# Designing a minibinder for an Mth938-like protein

The target is an Mth938-like domain-containing protein from Burkholderiales.

Target sequence: MKLHAERIEGTNAIARHGKDGVMVNGVQFTSSVVVPWTGLVTLWPVARFADLNTEHFAALAQHEPELILFGSGEKLRFPPASLLRTLIDRRIGFETMDTAAACRTYNVLLSEGRNVVAGLLFEH

Starting minibinder: REVAYFIDKEEFRDVLEERYPAAKEQYSGDDPDSRYMQRNGEGLYEWYGRILERMDRLERLRRRYRR

Co-folded model of the target and the binder:
């Protein structure tokens, strides 16, 4: 299978994931991260689900994706709709999974050619 | 090169089927934001069928491509 070859041309595939973080394009990230389908992988400055606010989700929306995939940490947790106003106003799709499932789902969406942004929460 | 880890199709189906009713319950209000999240969930549920079909194809390829 040639997944690596198909992903090298400017897309950000998640090469591996675990409780301590993710590896993207050969770089290990150990704290919360934003993984857009293309462009820079950046730190997501939130370390606890309870600290999420509208600006954290607005930062994901700035990439103008079709879908935001939220990895909510080790457990599935749904943010209140009030935090998602920017996404709602822009008609951006939103899905929540635990972070491990989100990493795997992100790779499937990326392989489908979708403009997806993953916001991956890691609570250490 | 490291290969991205794919979720098992049955595991993915179980996660999505649990998530869809849970999302409807979480966003069950009558306010406009809740109504949008409900429609969002319905649209994603239809799309998940296509994702599951693709996972099935990828699983068949992996079985065929196993040394």
């Amino acid at each position: 299978m040639k997944l690596h070859a198909e992903r090298i041309e400017g897309t950000n595939a998640i090469a591996r994931h675990g409780k301590d973080g993710v590896m993207v394009n050969g770089v290990q990230f150990t704290s919360s991260v934003v993984v857009p389908w293309t462009g820079l992988v950046t730190l997501w400055p939130v370390a606890r689900f309870a600290d999420l606010n509208t600006e954290h989700f607005a930062a994901l929306a700035q990439h103008e994706p079709e879908l935001i995939l939220f990895g909510s940490g080790e457990k599935l947790r749904f943010p209140p709709a009030s935090l998602l106003r920017t996404l709602i106003d822009r008609r951006i799709g939103f899905e929540t999974m635990d972070t491990a499932a989100a990493c795997r789902t992100y790779n499937v969406l990326l392989s489908e050619g979708r403009n997806v942004v993953a916001g991956l929460l890691f609570e250490h | 090169r490291e290969v991205a880890y794919f979720i098992d199709k049955e595991e993915f189906r179980d996660v999505l089927e649990e998530r869809y009713p849970a999302a409807k319950e979480q966003y069950s209000g009558d306010d406009p934001d809740s109504r949008y999240m409900q429609r969002n969930g319905e649209g994603l549920y239809e799309w998940y069928g296509r994702i599951l079909e693709r996972m099935d194809r990828l699983e068949r390829l992996r079985r065929r491509y196993r040394r």

Every structure and outcome here comes from a prediction model, and no binding has been measured.

## The binder's N-terminal loop and second helix

What does R1S/E2G/D33A/W47I do to the starting binder? Predicted binding is weaker, and the model cannot place this candidate reliably. The two terminal positions have no steady contact to lose. In the second helix, however, alanine cannot keep D33's salt bridge to target R85, and isoleucine offers less surface than W47 lays against target L109 and R114. Either could explain the drop.

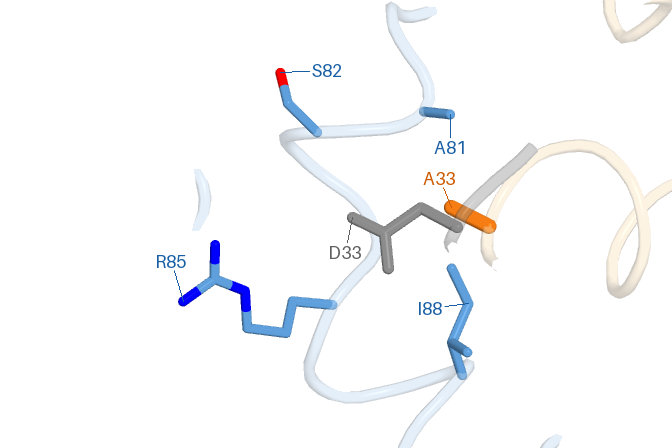
D33A near target R85 and I88, with the old side chain in gray, the new one in orange and target residues in blue. Each close-up shows one of several predicted models, with close polar atoms joined by dashes; the text goes by what most predictions agree on, which may be fewer bonds.

How does Y5S/W47E/L58E/R62Y compare? Computed binding goes up, making this the best design so far. Binder E47 trades tryptophan's packing for a salt bridge with target R114, a plausible source of the gain. S5 gives up the tyrosine's contact with target R104, while positions 58 and 62 make no steady contact. All four mutations carry forward.

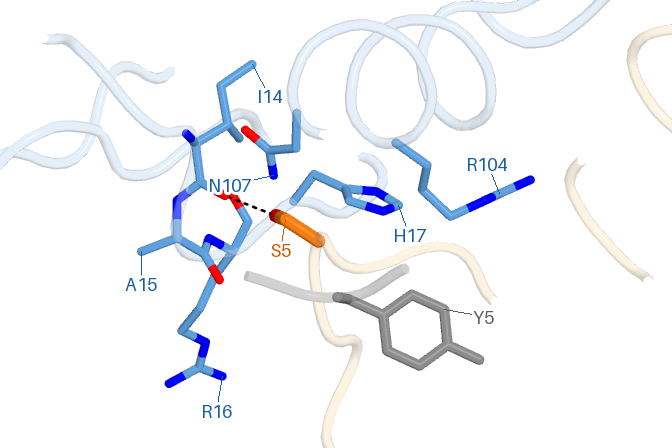
Y5S beside target H17, R104 and N107.

## Around target F78 and the E95 strand

What happens with Q26H/E59D? Predicted binding is about the same, so neither mutation is kept. In the first helix, H26 packs against target F78 as glutamine does and adds a hydrogen bond to the backbone of target P79. D59 reaches the backbone of target M1. The new bonds bring no net benefit here.

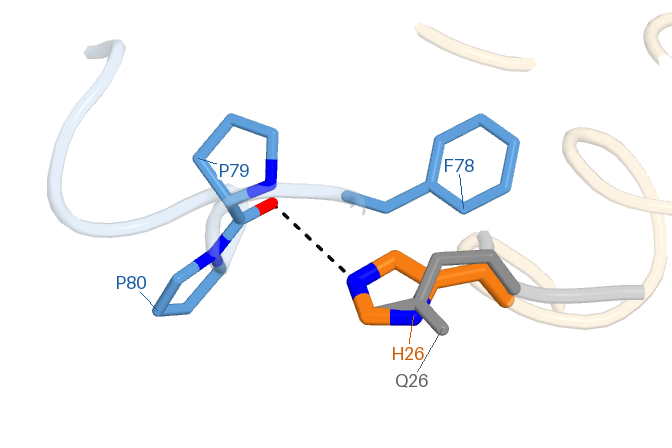
Q26H next to target F78, P79 and P80.

And N40M/L44M/I51K, in the second helix? It scores below the best design so far, with no dependable binding geometry. Binder N40 hydrogen-bonds to the backbone of target F94, a job methionine is poorly suited to. L44 rests on target L67 and E95, and I51 on target E112. Longer, more flexible side chains may fit these spots less well.

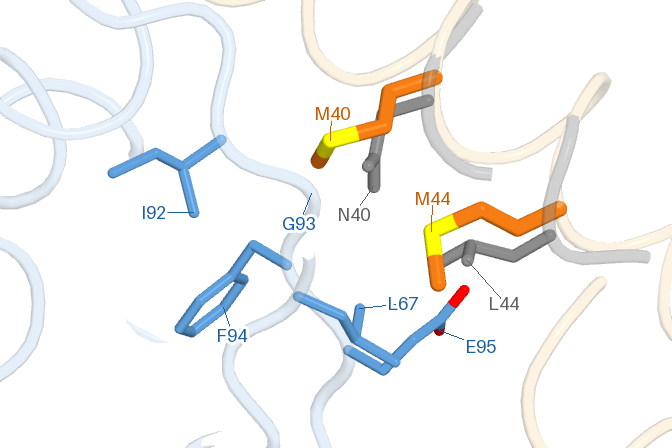
N40M and L44M facing target L67, G93, F94 and E95.

Where does F6Y/D33T/Y48F/R54P land? Computed binding falls sharply, and the docking becomes uncertain. Binder F6 has no steady contact, but D33 and R54 form salt bridges with target R85 and E112, and both charges are removed. Proline may also distort the helix, while Y48F alters a ring lying against target E95 and L109.

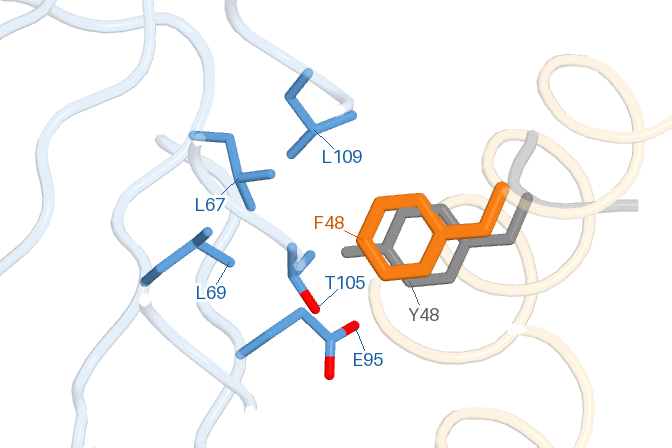
Y48F among target L67, E95, T105 and L109.

What about F12M/E47D/Y48F? Predicted binding weakens, and the binder shifts on the target. M12 touches target T105 but loses the phenylalanine's contact with V108. F48 packs on target T105 and L109 and leaves E95, perhaps because it lacks a hydroxyl to suit that acid. The shorter D47 still pairs with target R114, so that bridge does not guarantee a good result.

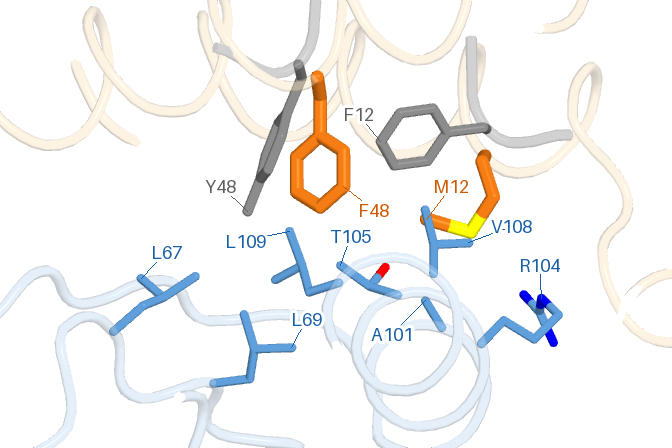
Y48F and F12M with target T105, V108 and L109.

How does S5L/Y36F/N40W fare? It scores far below the best design so far, and no clear arrangement emerges. Binder S5 has no steady partner. Y36 packs on target I88 and R91 and hydrogen-bonds to the backbone of I92, a bond that needs the hydroxyl phenylalanine lacks. Tryptophan also replaces N40's small amide, so the helix may lose its hold on this stretch of target backbone.

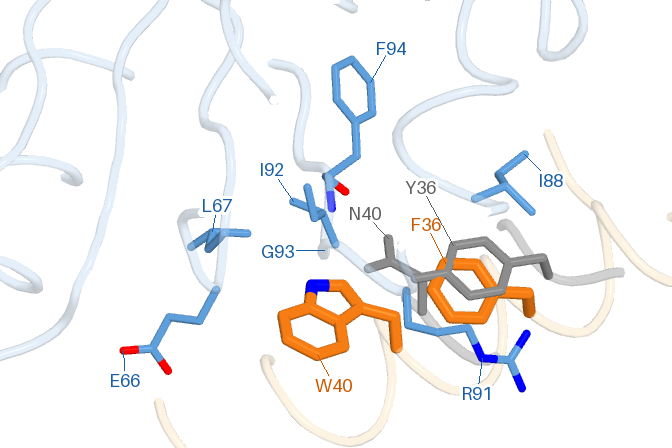
Y36F and N40W alongside target I88, R91, I92 and F94.

## The E112 and M97 patches

What comes of E47L/I51K? Computed binding drops steeply, leaving the binder's position unresolved. Leucine cannot continue E47's salt bridge with target R114. Lysine might seem a natural partner for target E112, which binder I51 packs against, but it also puts a positive charge near R114 just as the balancing acid disappears.

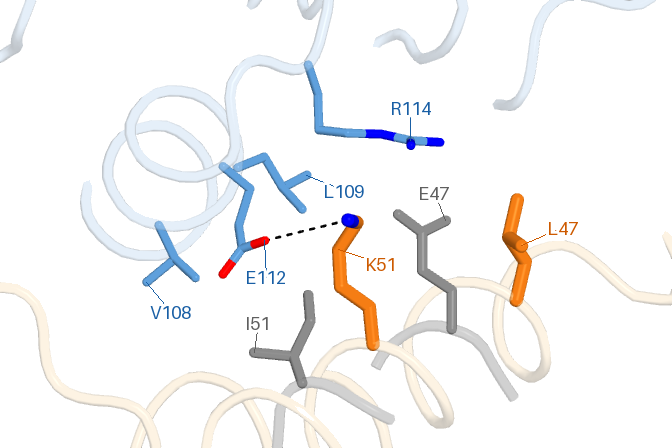
I51K and E47L near target L109, E112 and R114.

How does R19W/Y36L turn out? Predicted binding is weaker, with no trustworthy model of the complex. Binder R19, in the first helix, lies against target M97, where a rigid tryptophan may be hard to fit. Leucine at 36 removes both the ring that packs on target I88 and R91 and the hydroxyl that reaches the I92 backbone.

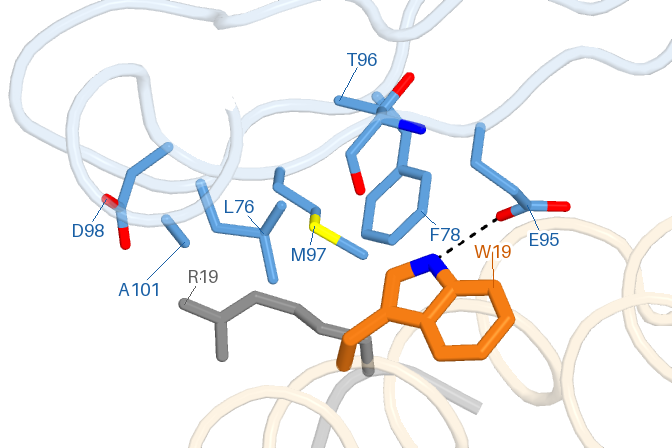
R19W beside target L76, E95 and M97.

What is the effect of V3T/F6L/V15M/R54H? Computed binding goes down. Binder M15 keeps valine's contact with target M97 and extends to A101, T3 only grazes target H4 and E6, and L6 finds no steady partner. The clearest loss is at 54, where the shorter, mostly neutral histidine just brushes target E112. The missing salt bridge may outweigh the extra packing.

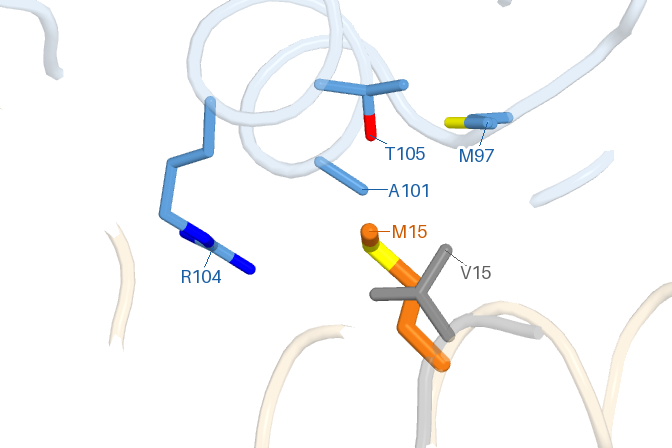
V15M with target M97, A101 and T105.

What follows from R19M/A23F/D33Q? Predicted binding is much weaker, and the model settles on no convincing placement. Binder R19 and A23 touch target M97 and F78, and hydrophobic replacements look reasonable for both. Neutral glutamine, though, cannot keep D33's salt bridge to target R85. This bridge is a suspect, since every candidate that replaces D33 loses ground, although always with other mutations present.

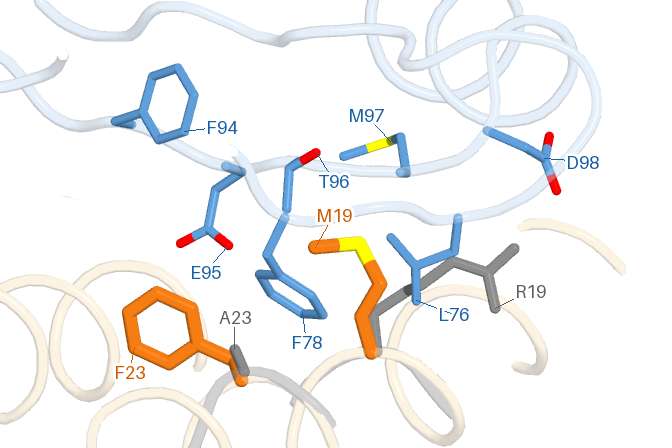
R19M and A23F near target L76, F78 and M97.

How about F6P/Q26N/I51F? It scores below the best design so far, and its contacts are too uncertain to read. Proline stiffens a binder loop position with no steady contact. Asparagine shortens Q26's reach toward target F78, and phenylalanine may be too bulky where I51 meets target E112.

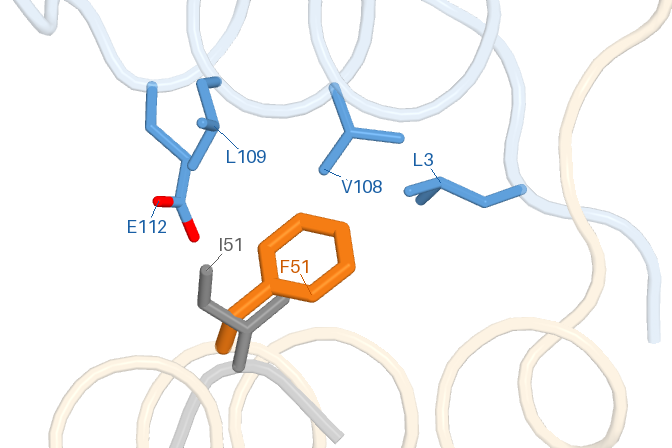
I51F next to target V108, L109 and E112.

What does R19S/Y62R bring? Computed binding rises, and this becomes the best design so far. Binder S19 exchanges arginine's packing on target M97 for a hydrogen bond to target E95. R62 restores the starting residue and makes no steady contact. A small side chain at 19 may let the helix settle better, which would fit the results with tryptophan and methionine. The gain comes despite binder E18 now lying near the like-charged target D98.

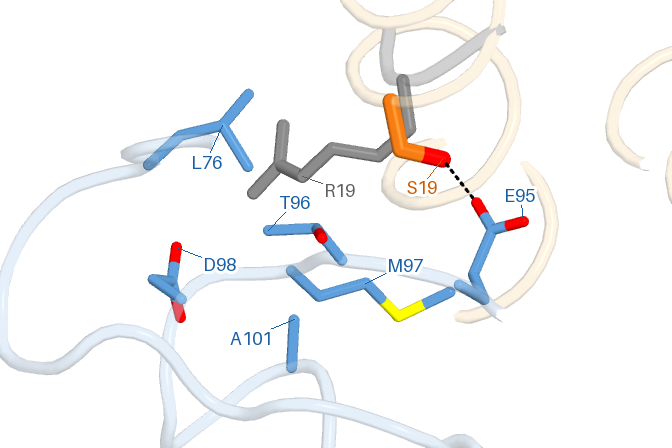
R19S with target E95, M97 and D98.

Where does F12V/V15F/E18M/N40F leave things? Predicted binding is far weaker, with no reliable docking. E18M removes the charge near target D98, but the other mutations all disturb existing contacts. Valine shrinks F12's cover of target T105 and V108, and phenylalanine may crowd V15's place on target M97 and A101. F40 has no side-chain group to hydrogen-bond with the target F94 backbone.

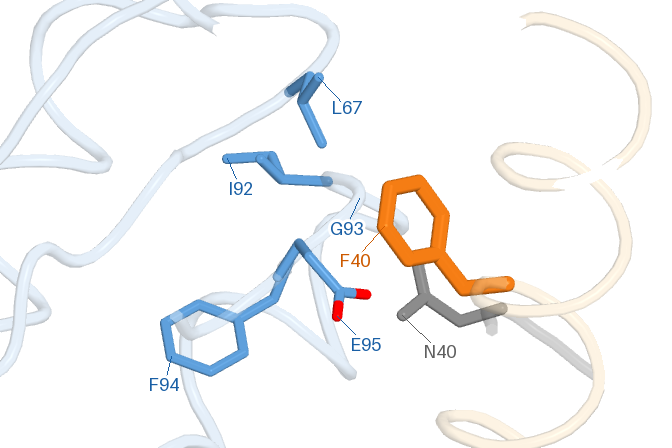
N40F facing target L67, G93 and F94.

## The F78 loop and its neighbors

What happens with A22L/A23Y/Q26H? Computed binding goes up substantially, and all three mutations join the best design so far. Binder L22 and Y23 offer target F78 much more surface than the alanines do, while H26 packs on it and hydrogen-bonds to the backbone of target F78 and P79. Q26H made no difference alongside E59D, so the larger neighbors, or the combination, probably matter.

Contacts change elsewhere too. Binder Y45 and Y48 now hydrogen-bond to target E95 while S19 lets go, Y48 leaves target L109, and E18 no longer sits close to target D98.

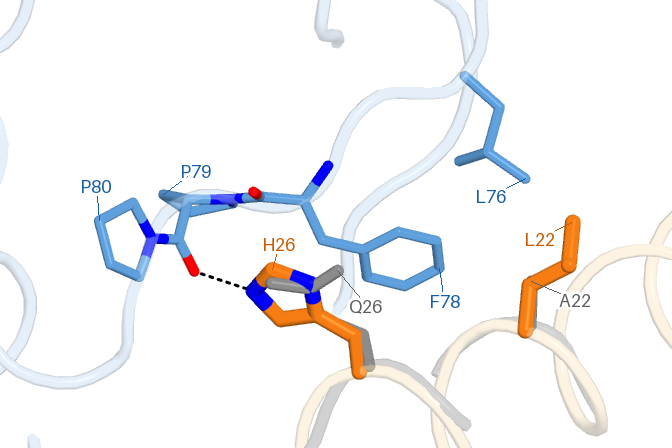
Q26H and A22L around target L76, F78 and P79.

How does Y27F/R54E compare? It scores far below the best design so far, and the binding geometry is unclear. Binder Y27, in the loop between the helices, packs on target F78 and A81 and hydrogen-bonds to the P79 backbone. Phenylalanine keeps the ring but loses the hydroxyl. R54E turns a salt bridge with target E112 into a likely repulsion, so either mutation could be responsible.

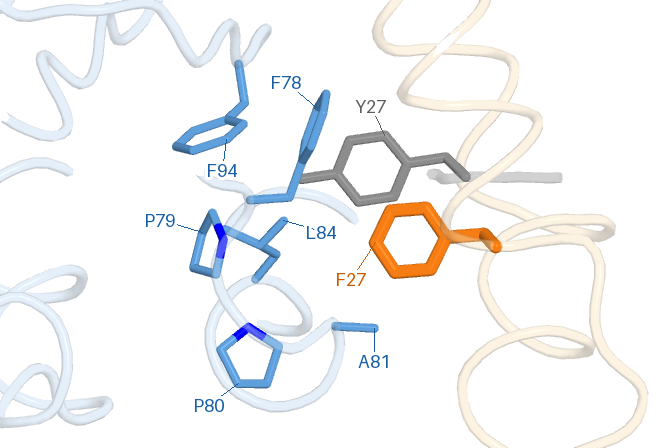
Y27F beside target F78, P79 and A81.

And M37K/Y45F? Predicted binding falls a long way, and the model cannot position the binder with confidence. Binder M37 sits against target L84, I88 and F94, a hydrophobic patch where lysine's charge is probably costly. Y45F also removes the hydroxyl that bonds to target E95.

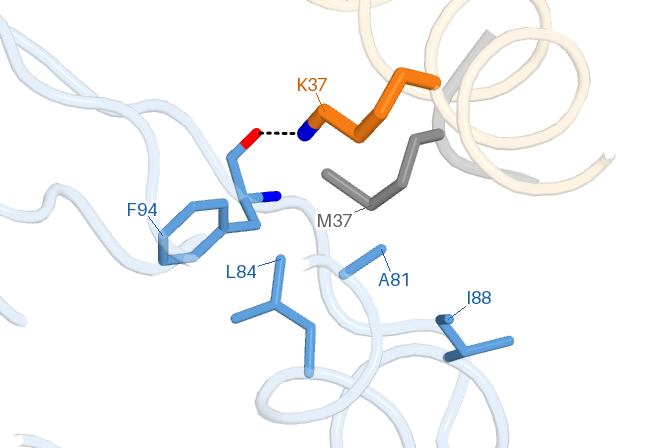
M37K among target L84, I88 and F94.

## The interface as a whole

The best design overall carries Y5S/R19S/A22L/A23Y/Q26H/W47E/L58E. Its predicted binding is far stronger than the starting binder's, and its interface is modelled with confidence.

Final sequence: REVASFIDKEEFRDVLEESYPLYKEHYSGDDPDSRYMQRNGEGLYEEYGRILERMDREERLRRRYRR

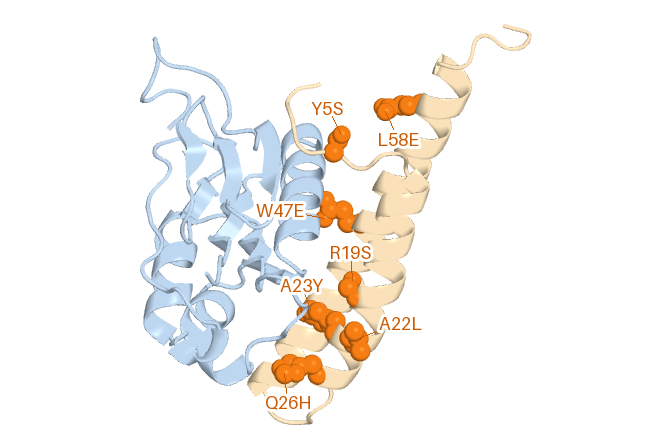
The final complex, with the target in pale blue, the binder in pale orange and side chains that differ from the start as orange spheres.

Because the mutations come in groups, the lessons for single positions are inferences. The predictions favor surrounding target F78 with large side chains, here binder L22, Y23, H26 and Y27, with the last two also bonding to the target loop's backbone. They favor hydrophobic residues at binder 12, 15, 37 and 44, covering target T105/V108, M97/A101, L84/I88/F94 and L67 respectively, along with isoleucine at 51 and a small residue at 19.

The favored polar contacts are binder Y36 and N40 to the target backbone around I92 and F94, and Y45 and Y48 to target E95. Charges are best matched as binder D33 to target R85, E47 to R114 and R54 to E112, with E11 pairing with R104 throughout as an untested contact. The predictions argue against removing or reversing the bridges at 33, 47 and 54, stripping hydroxyls from the interface tyrosines, putting large hydrophobic residues at 40, or placing a charge at 37.